An antibody Fv against PqqD: sequence changes at the modelled interface

The target was coenzyme PQQ synthesis protein D (PqqD) from Sphingomonadaceae, a small protein of the pathway that makes the redox cofactor pyrroloquinoline quinone.

Target sequence, PqqD: MTLIESSVMDLATTICRNPEIMFTELGDKTMTMNIETGNYHELNSIGSAIWREIEQPVQIDLLRDRLCNRYDVSPEQCLSEMSDFLTELSALQMVVVGKEPTGN

Starting design, an antibody Fv, VH and VL: VH: EVQLVESGAEVVKPGASVKMSCKASGYTFTSYSMHWIKQTPGQGLEWIGAIGQRIGFISYTQKFKVKATLTSDKSSSTAYMQLSSLTSEDSAVYFCARTPITYSYAFDYWGQGTSVTVSS VL: DIVMTQSPASLTVSLGQRATISCRASKSNEDEGIDSLHWYQQRPGQPPKLLIYLISKLESGVPARFNGSGSGTDFTLNIHPVEEEDAATYYCQHFLNDLITFGSGTKLEIK

Here is the predicted structure of the unmutated complex.
């Protein structure tokens, strides 16, 4: 299986938590539980900070800017690492991607 | 060449703990998550959990949440699993296996396995 | 919880014939099906080796006589023509939600 380079998320993509994920904070970490499967996921300090930022829907470009201002990293590196992380959370159904506004 | 080399076989008494290692080489350690899988003759393959290496997280199944502790050392490209409060039901072969962060959780490379035998 | 059931538990196939191995998931994601079903070969004393990923994609270096197919809850691994080196145990593996589940295994013997 060939390594596939991570794709960067569209800057206009909206991300928020899956509201069905239970979680608790433990120091600078976050412990989540998937009620359906019983699986646990522990987020490290940076992952926990991202988890806090996506409680409400946020566009990827705004999220990147917030993280770059908090952490001393280039916007390109921030977007790359953030996109990899959020893509994995999406695969684990911990976040909701691309939510459309209601009321058309 | 991608290689995952696990630590050697363990023979331990009930109630003890064991910490096994999985040393990775031949690839960028932080581009892949490391997973641990248990194999017993009667129960086949069971996924234990995983540890990510960048903005990462640690995952456990409910069954192994209190049994297993996953850690890693990026500087040595080594992942670790500690099993605690061992019983005879923990006797098994334990594999480490990698998957790309953004892939559909197919395990393209596996370690050779660490045999754990819990006997009185 | 998802249970992956493989059938048969074992089979014996003559050299050059077809081996057919089935994998069935107890639950499917009918709305947003994820085609994350993979097949592994495990020879005695060795770790599993990835054969097929995403239902039907051959892993690099795997002979074309291995073929994966299926959808929904039902998946099949075909080996045709069977060679002596194919004697092994075969596992399917599914990923759905955050759950990784292996099938019960199918032992293939060559006669």
């Amino acid at each position: 299986m060939t390594l596939i380079e991570s794709s960067v998320m569209d800057l206009a993509t909206t991300i928020c938590r899956n509201p069905e994920i239970m979680f608790t904070e433990l120091g600078d970490k976050t412990m989540t539980m998937n009620i359906e499967t019983g699986n646990y996921h522990e987020l490290n300090s940076i992952g926990s900070a991202i988890w806090r930022e996506i409680e409400q829907p946020v566009q990827i470009d705004l999220l990147r800017d917030r993280l770059c201002n908090r952490y001393d990293v280039s916007p390109e590196q921030c977007l790359s690492e953030m996109s990899d992380f959020l893509t994995e959370l999406s695969a684990l159904q911990m976040v909701v991607v691309g939510k459309e506004p209601t009321g058309n | 060449e991608v290689q995952l080399v696990e630590s050697g076989a363990e023979v331990v008494k009930p109630g003890a703990s064991v910490k096994m290692s999985c040393k990775a080489s031949g690839y960028t350690f932080t581009s892949y998550s490391m997973h641990w899988i248990k194999q017993t003759p009667g129960q086949g393959l069971e996924w234990i959990g995983a540890i990510g290496q960048r903005i990462g997280f640690i995952s456990y199944t409910q069954k192994f949440k209190v049994k297993a502790t996953l850690t890693s050392d990026k500087s040595s490209s080594t992942a670790y699993m500690q099993l605690s409060s061992l019983t005879s039901e923990d006797s098994a072969v334990y594999f480490c296996a990698r998957t790309p962060i953004t892939y559909s959780y197919a395990f393209d490379y596996w370690g050779q396995g660490t045999s754990v035998t819990v006997s009185s | 919880d998802i249970v992956m059931t493989q059938s048969p538990a074992s089979l014996t196939v003559s050299l050059g014939q077809r081996a057919t191995i089935s994998c069935r998931a107890s639950k499917s994601n009918e709305d947003e099906g994820i085609d994350s079903l993979h097949w592994y070969q495990q020879r005695p004393g060795q770790p599993p080796k990835l054969l097929i990923y995403l239902i039907s994609k051959l892993e690099s270096g795997v002979p074309a006589r291995f073929n994966g197919s299926g959808s929904g809850t039902d998946f099949t691994l075909n080996i045709h023509p069977v060679e002596e080196e194919d004697a092994a145990t075969y596992y399917c593996q599914h990923f759905l939600n955050d759950l990784i589940t292996f099938g019960s295994g199918t032992k293939l013997e060559i006669k």

Residues were numbered sequentially along each chain as shown, not by an antibody scheme. Every structure and every statement about binding below was computed from a modelled interface; nothing was measured.

The modelled site on PqqD combined a strand (target G38 to L43), a helix (target S80 to L92) and the flexible N-terminus around target M1. CDR-H2 of the VH lay across strand and helix: VH R54 formed a salt bridge with target D84, VH I55 and F57 packed against the helix, and VH I58 paired with target E42 through the backbone. CDR-H3 reached target M1 and the helix. On the VL, CDR-L3 met the polar residues N34, T37, N39 and H41 of the target, with VL D98 hydrogen-bonded to all of them, while VL L50, Y53 and E59 touched target M1. In what follows, the template is the best design so far, beginning with the starting design.

Carrying VH I58F/D108Y, the first mutant was predicted to attach to PqqD far less firmly than the template, which was kept. Position 58, in CDR-H2, held its backbone pairing and its packing with target E42, and Y108, in CDR-H3, still packed against target M1. Elsewhere, VL L50 and Y53 lost their contact with M1. That may have contributed, but the contacts did not account for so large a fall, nor show which change caused it.

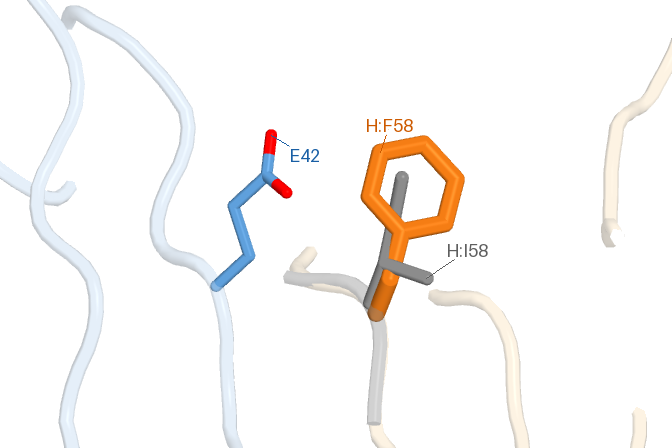
Close-up of VH I58F, with the old side chain in gray, the new one in orange and target residue E42 in blue. In every panel, a dashed line is a polar contact in that particular model; the text follows the consensus of the predictions, so the two can differ.

VH Y32I/VL D98E was scored next, and the predicted verdict was a large loss; the template stayed as it was. VH Y32, in CDR-H1, had packed on target L3, and VL D98 had held the polar cluster of N34, T37, N39 and H41. In the mutant, neither new residue could be placed reliably against the target. The damage could not be divided between the two changes.

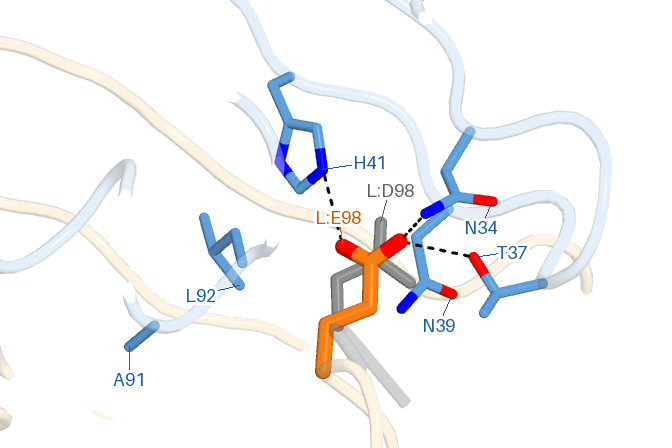
Close-up of VL D98E, with target residues N34, T37, N39, H41, A91 and L92.

The computed affinity conferred by VH I55R trailed that of the template, which was retained. In CDR-H2, I55 had packed on target I46, I50, E81 and F85. R55 kept only F85 and added a salt bridge with target E88, while VL N97 lost its contacts with target N34, E36 and T37. The long, charged arginine was probably too bulky for this position, and its new salt bridge did not compensate.

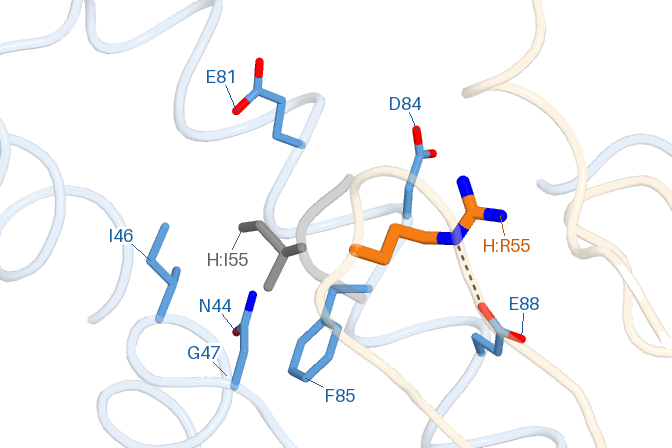
Close-up of VH I55R, with target residues N44, I46, G47, E81, D84, F85 and E88.

For VH R54K/I58L, the call was that predicted binding was flat, and the template was not replaced. Lysine at 54 maintained both the packing on target E81 and the salt bridge with target D84, and leucine at 58 maintained the backbone pairing and packing with target E42. Both changes were conservative, one preserving positive charge and the other an aliphatic side chain, which plausibly explains the result.

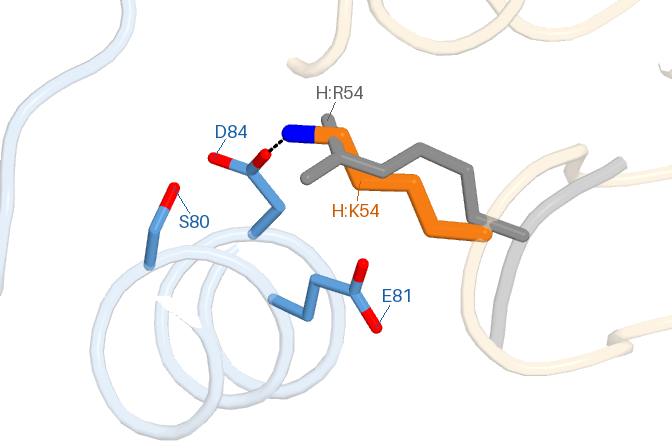
Close-up of VH R54K, with target residues S80, E81 and D84.

With VL L99D in place, the mutant appeared, by prediction, to outbind the template, and it became the new one. L99, in CDR-L3, had only packed on target T37. D99 kept that packing and gained a hydrogen bond to target N39. A polar side chain probably suited these polar neighbours better than a greasy one.

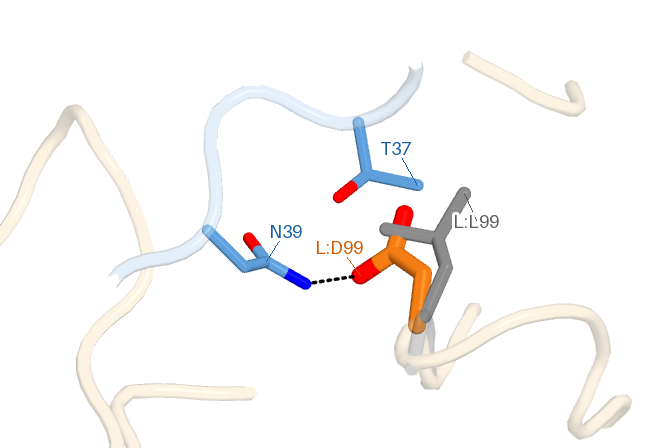
Close-up of VL L99D, with target residues T37 and N39.

The interface of the VH I58N/VL D99P mutant was computed as likely much worse than that of the template, so D99 was carried on. Neither new residue had a dependable position in the model; the backbone pairing of VH I58 with target E42 and the contacts of VL D99 with target T37 and N39 could no longer be relied upon. Proline cannot supply the polar side chain that aspartate had offered, but the share of each change remained unknown.

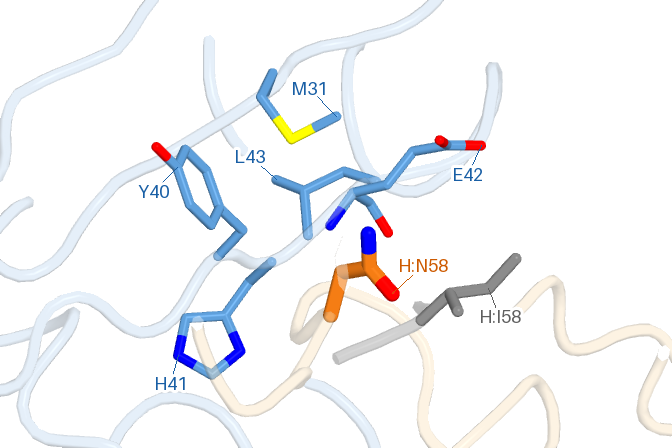
Close-up of VH I58N, the variant laid onto the earlier design's pose, with target residues M31, Y40, H41, E42 and L43.

Carrying VH F57I/Y103W, the next mutant was predicted to attach more firmly than the template, and it took over that role. In CDR-H2, F57 had packed on target L43, E88 and L92; I57 kept these and also reached F85 and L89. In CDR-H3, Y103 had made no lasting contact, whereas W103 packed on target I4. Both changes added nonpolar contact, which may explain the gain, though they were not tested apart.

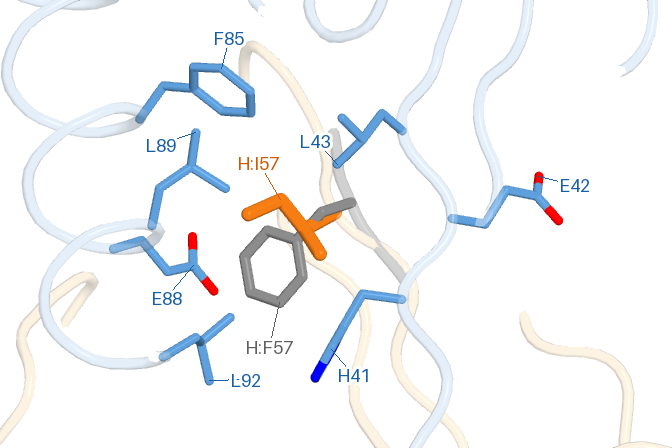
Close-up of VH F57I, with target residues H41, E42, L43, F85, E88, L89 and L92.

VH I57G/D108T was then scored, and the predicted verdict was a large loss, leaving I57 and D108 in the template. G57 gave up the packing on target L43, F85, E88, L89 and L92 and only grazed E42, while T108 lost the contact of D108 with target M1. Glycine has no side chain to fill the space between strand and helix, a likely cause of much of the fall, although the paired change prevented proof.

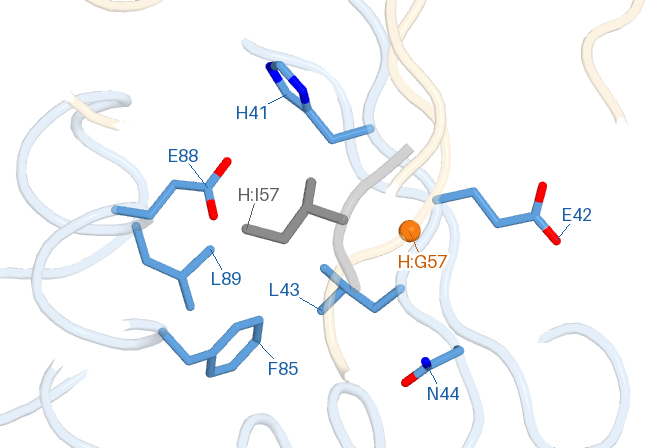
Close-up of VH I57G, with target residues H41, E42, L43, N44, F85, E88 and L89.

The computed affinity conferred by VL S60Y equalled that of the template, which was left unchanged. Position 60, in CDR-L2, sat at the margin of the site, where serine made only slight contact with target M1, and tyrosine did no more. The larger aromatic ring apparently found little to pack against.

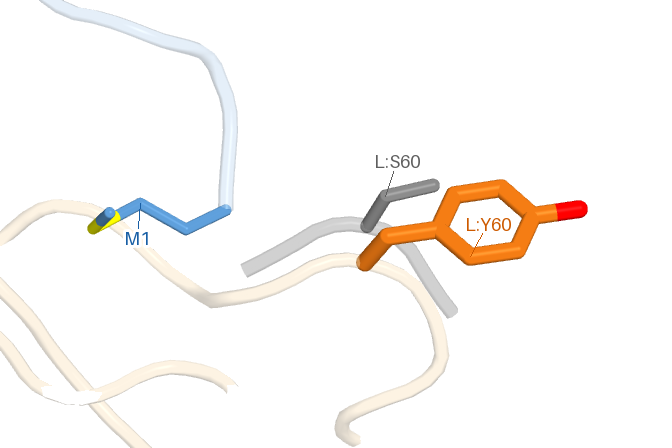
Close-up of VL S60Y, with target residue M1.

For VL D98Q, the call was that predicted binding was sharply down, and D98 was kept. In CDR-L3, Q98 still hydrogen-bonded to target N34, and its backbone still bonded to N39. Its side chain gained a bond to the backbone of target L92, but the contacts with T37 and H41 disappeared. Glutamine is both longer than aspartate and uncharged, and either difference could have weakened the fit.

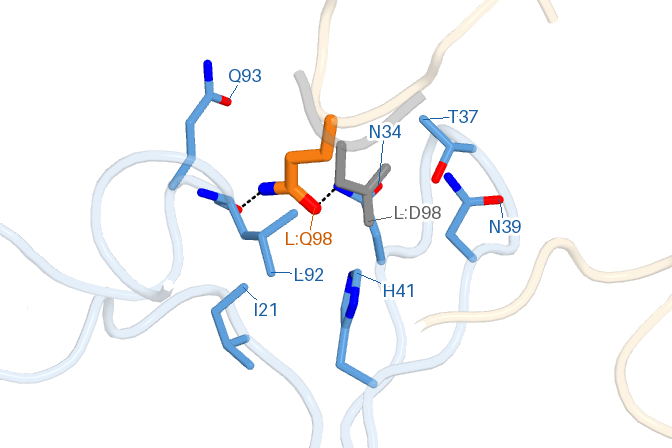
Close-up of VL D98Q, with target residues I21, N34, T37, N39, H41, L92 and Q93.

With VL D98N in place, the mutant appeared, by prediction, to underperform the template by a wide margin, and D98 was again retained. N98 kept the backbone bond to target N39 and packing on L92, and its side chain bonded to the backbone of L92, but its side-chain bonds to target N34, T37, N39 and H41 were gone. Asparagine is nearly the same size as aspartate, so the missing negative charge was the likely reason.

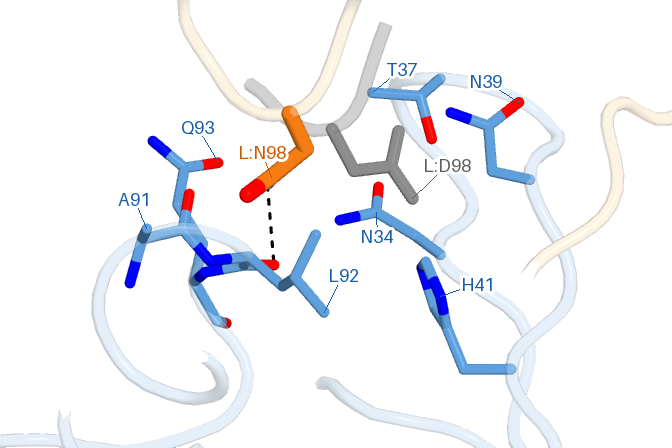
Close-up of VL D98N, with target residues N34, T37, N39, H41, A91, L92 and Q93.

The interface of the VL E59F mutant was computed as likely equal to that of the template, and E59 stayed. In CDR-L2, E59 had packed on target M1 and hydrogen-bonded to its backbone; F59 made no lasting contact. The contact with M1 therefore seemed to contribute little to predicted binding.

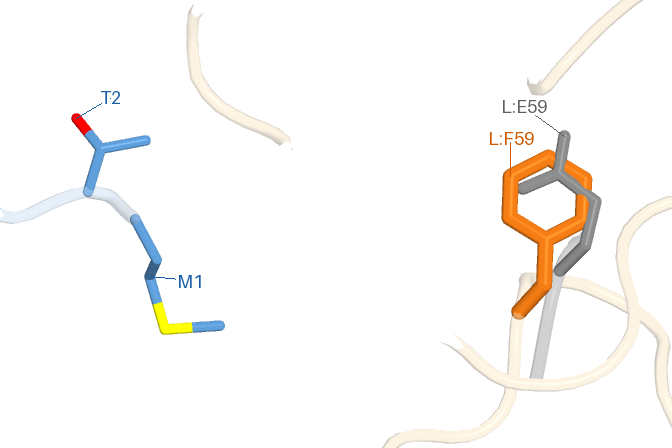
Close-up of VL E59F, with target residues M1 and T2.

Carrying VL N97S, the mutant was predicted to attach with about equal firmness, and the template stood. In CDR-L3, N97 had bonded to target N34 and E36 and packed on T37; S97 kept only the bond to N34. Serine is smaller but still polar, which may have been sufficient here.

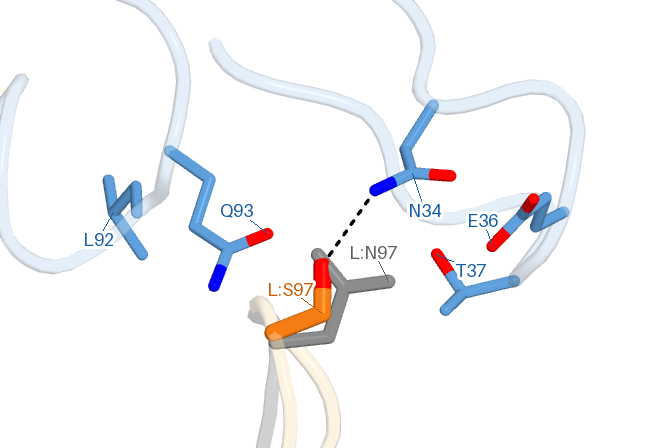
Close-up of VL N97S, with target residues N34, E36, T37, L92 and Q93.

VL D98E was scored on its own against the current template, and the predicted verdict was a large loss; D98 remained. E98 kept its hydrogen bonds to target N34, T37 and H41, and its backbone bond to N39, but lost the side-chain bond to N39 and the packing on H41. Charge was preserved, so the extra length of glutamate was the probable fault, although the surviving contacts only partly explained so large a drop.

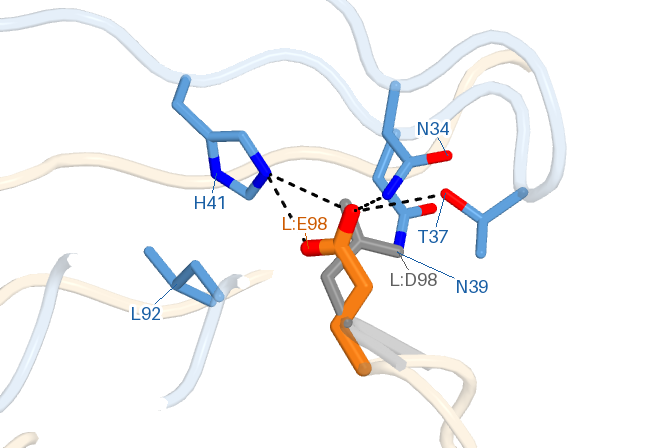
Close-up of VL D98E, with target residues N34, T37, N39, H41 and L92.

The computed affinity conferred by VH I55T exceeded that of the template, and T55 was adopted. I55 had packed on target I46, E81 and F85. T55 kept F85, added packing on D84 and E88, and formed a hydrogen bond to E88, while neighbouring VH R54 also packed on D84. A small polar side chain probably suited this acidic stretch of helix.

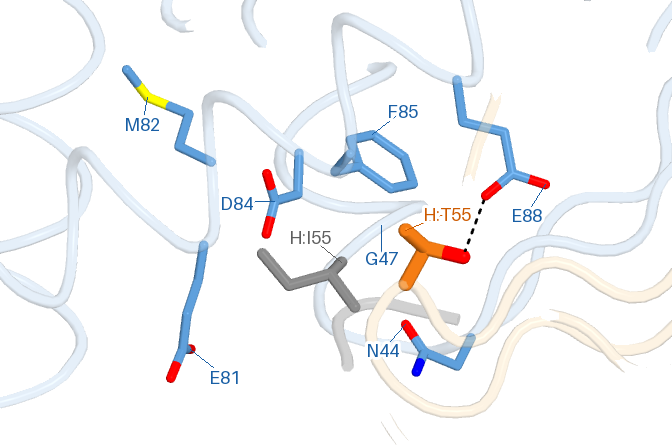
Close-up of VH I55T, with target residues N44, G47, E81, M82, D84, F85 and E88.

This last mutant was the best design overall, and its predicted binding was far better than that of the starting design. It carried VH I55T/F57I/Y103W and VL L99D.

Final design, VH and VL: VH: EVQLVESGAEVVKPGASVKMSCKASGYTFTSYSMHWIKQTPGQGLEWIGAIGQRTGIISYTQKFKVKATLTSDKSSSTAYMQLSSLTSEDSAVYFCARTPITWSYAFDYWGQGTSVTVSS VL: DIVMTQSPASLTVSLGQRATISCRASKSNEDEGIDSLHWYQQRPGQPPKLLIYLISKLESGVPARFNGSGSGTDFTLNIHPVEEEDAATYYCQHFLNDDITFGSGTKLEIK

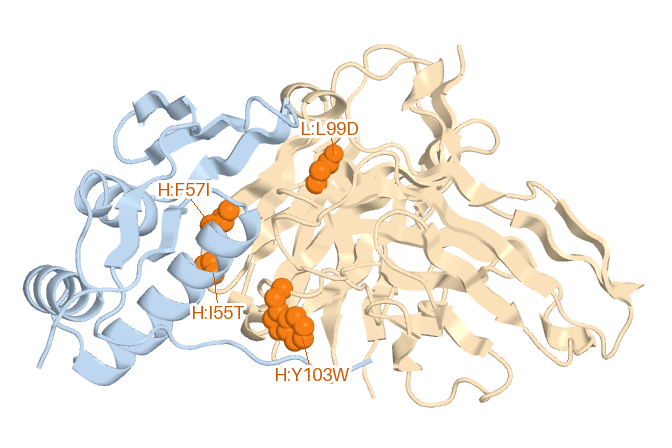
The whole final complex, with the target in pale blue, the binder in pale orange and the side chains that differ from the start as orange spheres.

Taken together, the predictions favored a binder that matched the polar strand edge and the mixed surface of the helix separately. The clearest requirement was at VL 98, facing target N34, T37, N39 and H41: a side chain both short and negatively charged. Asparagine, glutamine and glutamate each failed there when tested alone. Beside it, aspartate at VL 99 was favored over leucine; proline also fared badly, but only alongside another change. At VH 55, near target D84 and E88, small and polar threonine was preferred to isoleucine, and bulky arginine was disfavored despite its salt bridge. VH 57 appeared to want a branched aliphatic side chain between target L43 and the helix, and VH 103 an aromatic one near target I4, but isoleucine and tryptophan arrived together, and the poor result with glycine at 57 was also paired. At VH 54, a positive charge opposite target D84 was kept throughout, and lysine seemed an acceptable substitute for arginine. Leucine appeared tolerable at VH 58, whereas phenylalanine and asparagine there appeared only in losing pairs, so their own effects remain open, as do those of the changes at VH 32 and 108. VL 59, 60 and 97 tolerated the changes tried, which makes them less promising places to seek large predicted gains.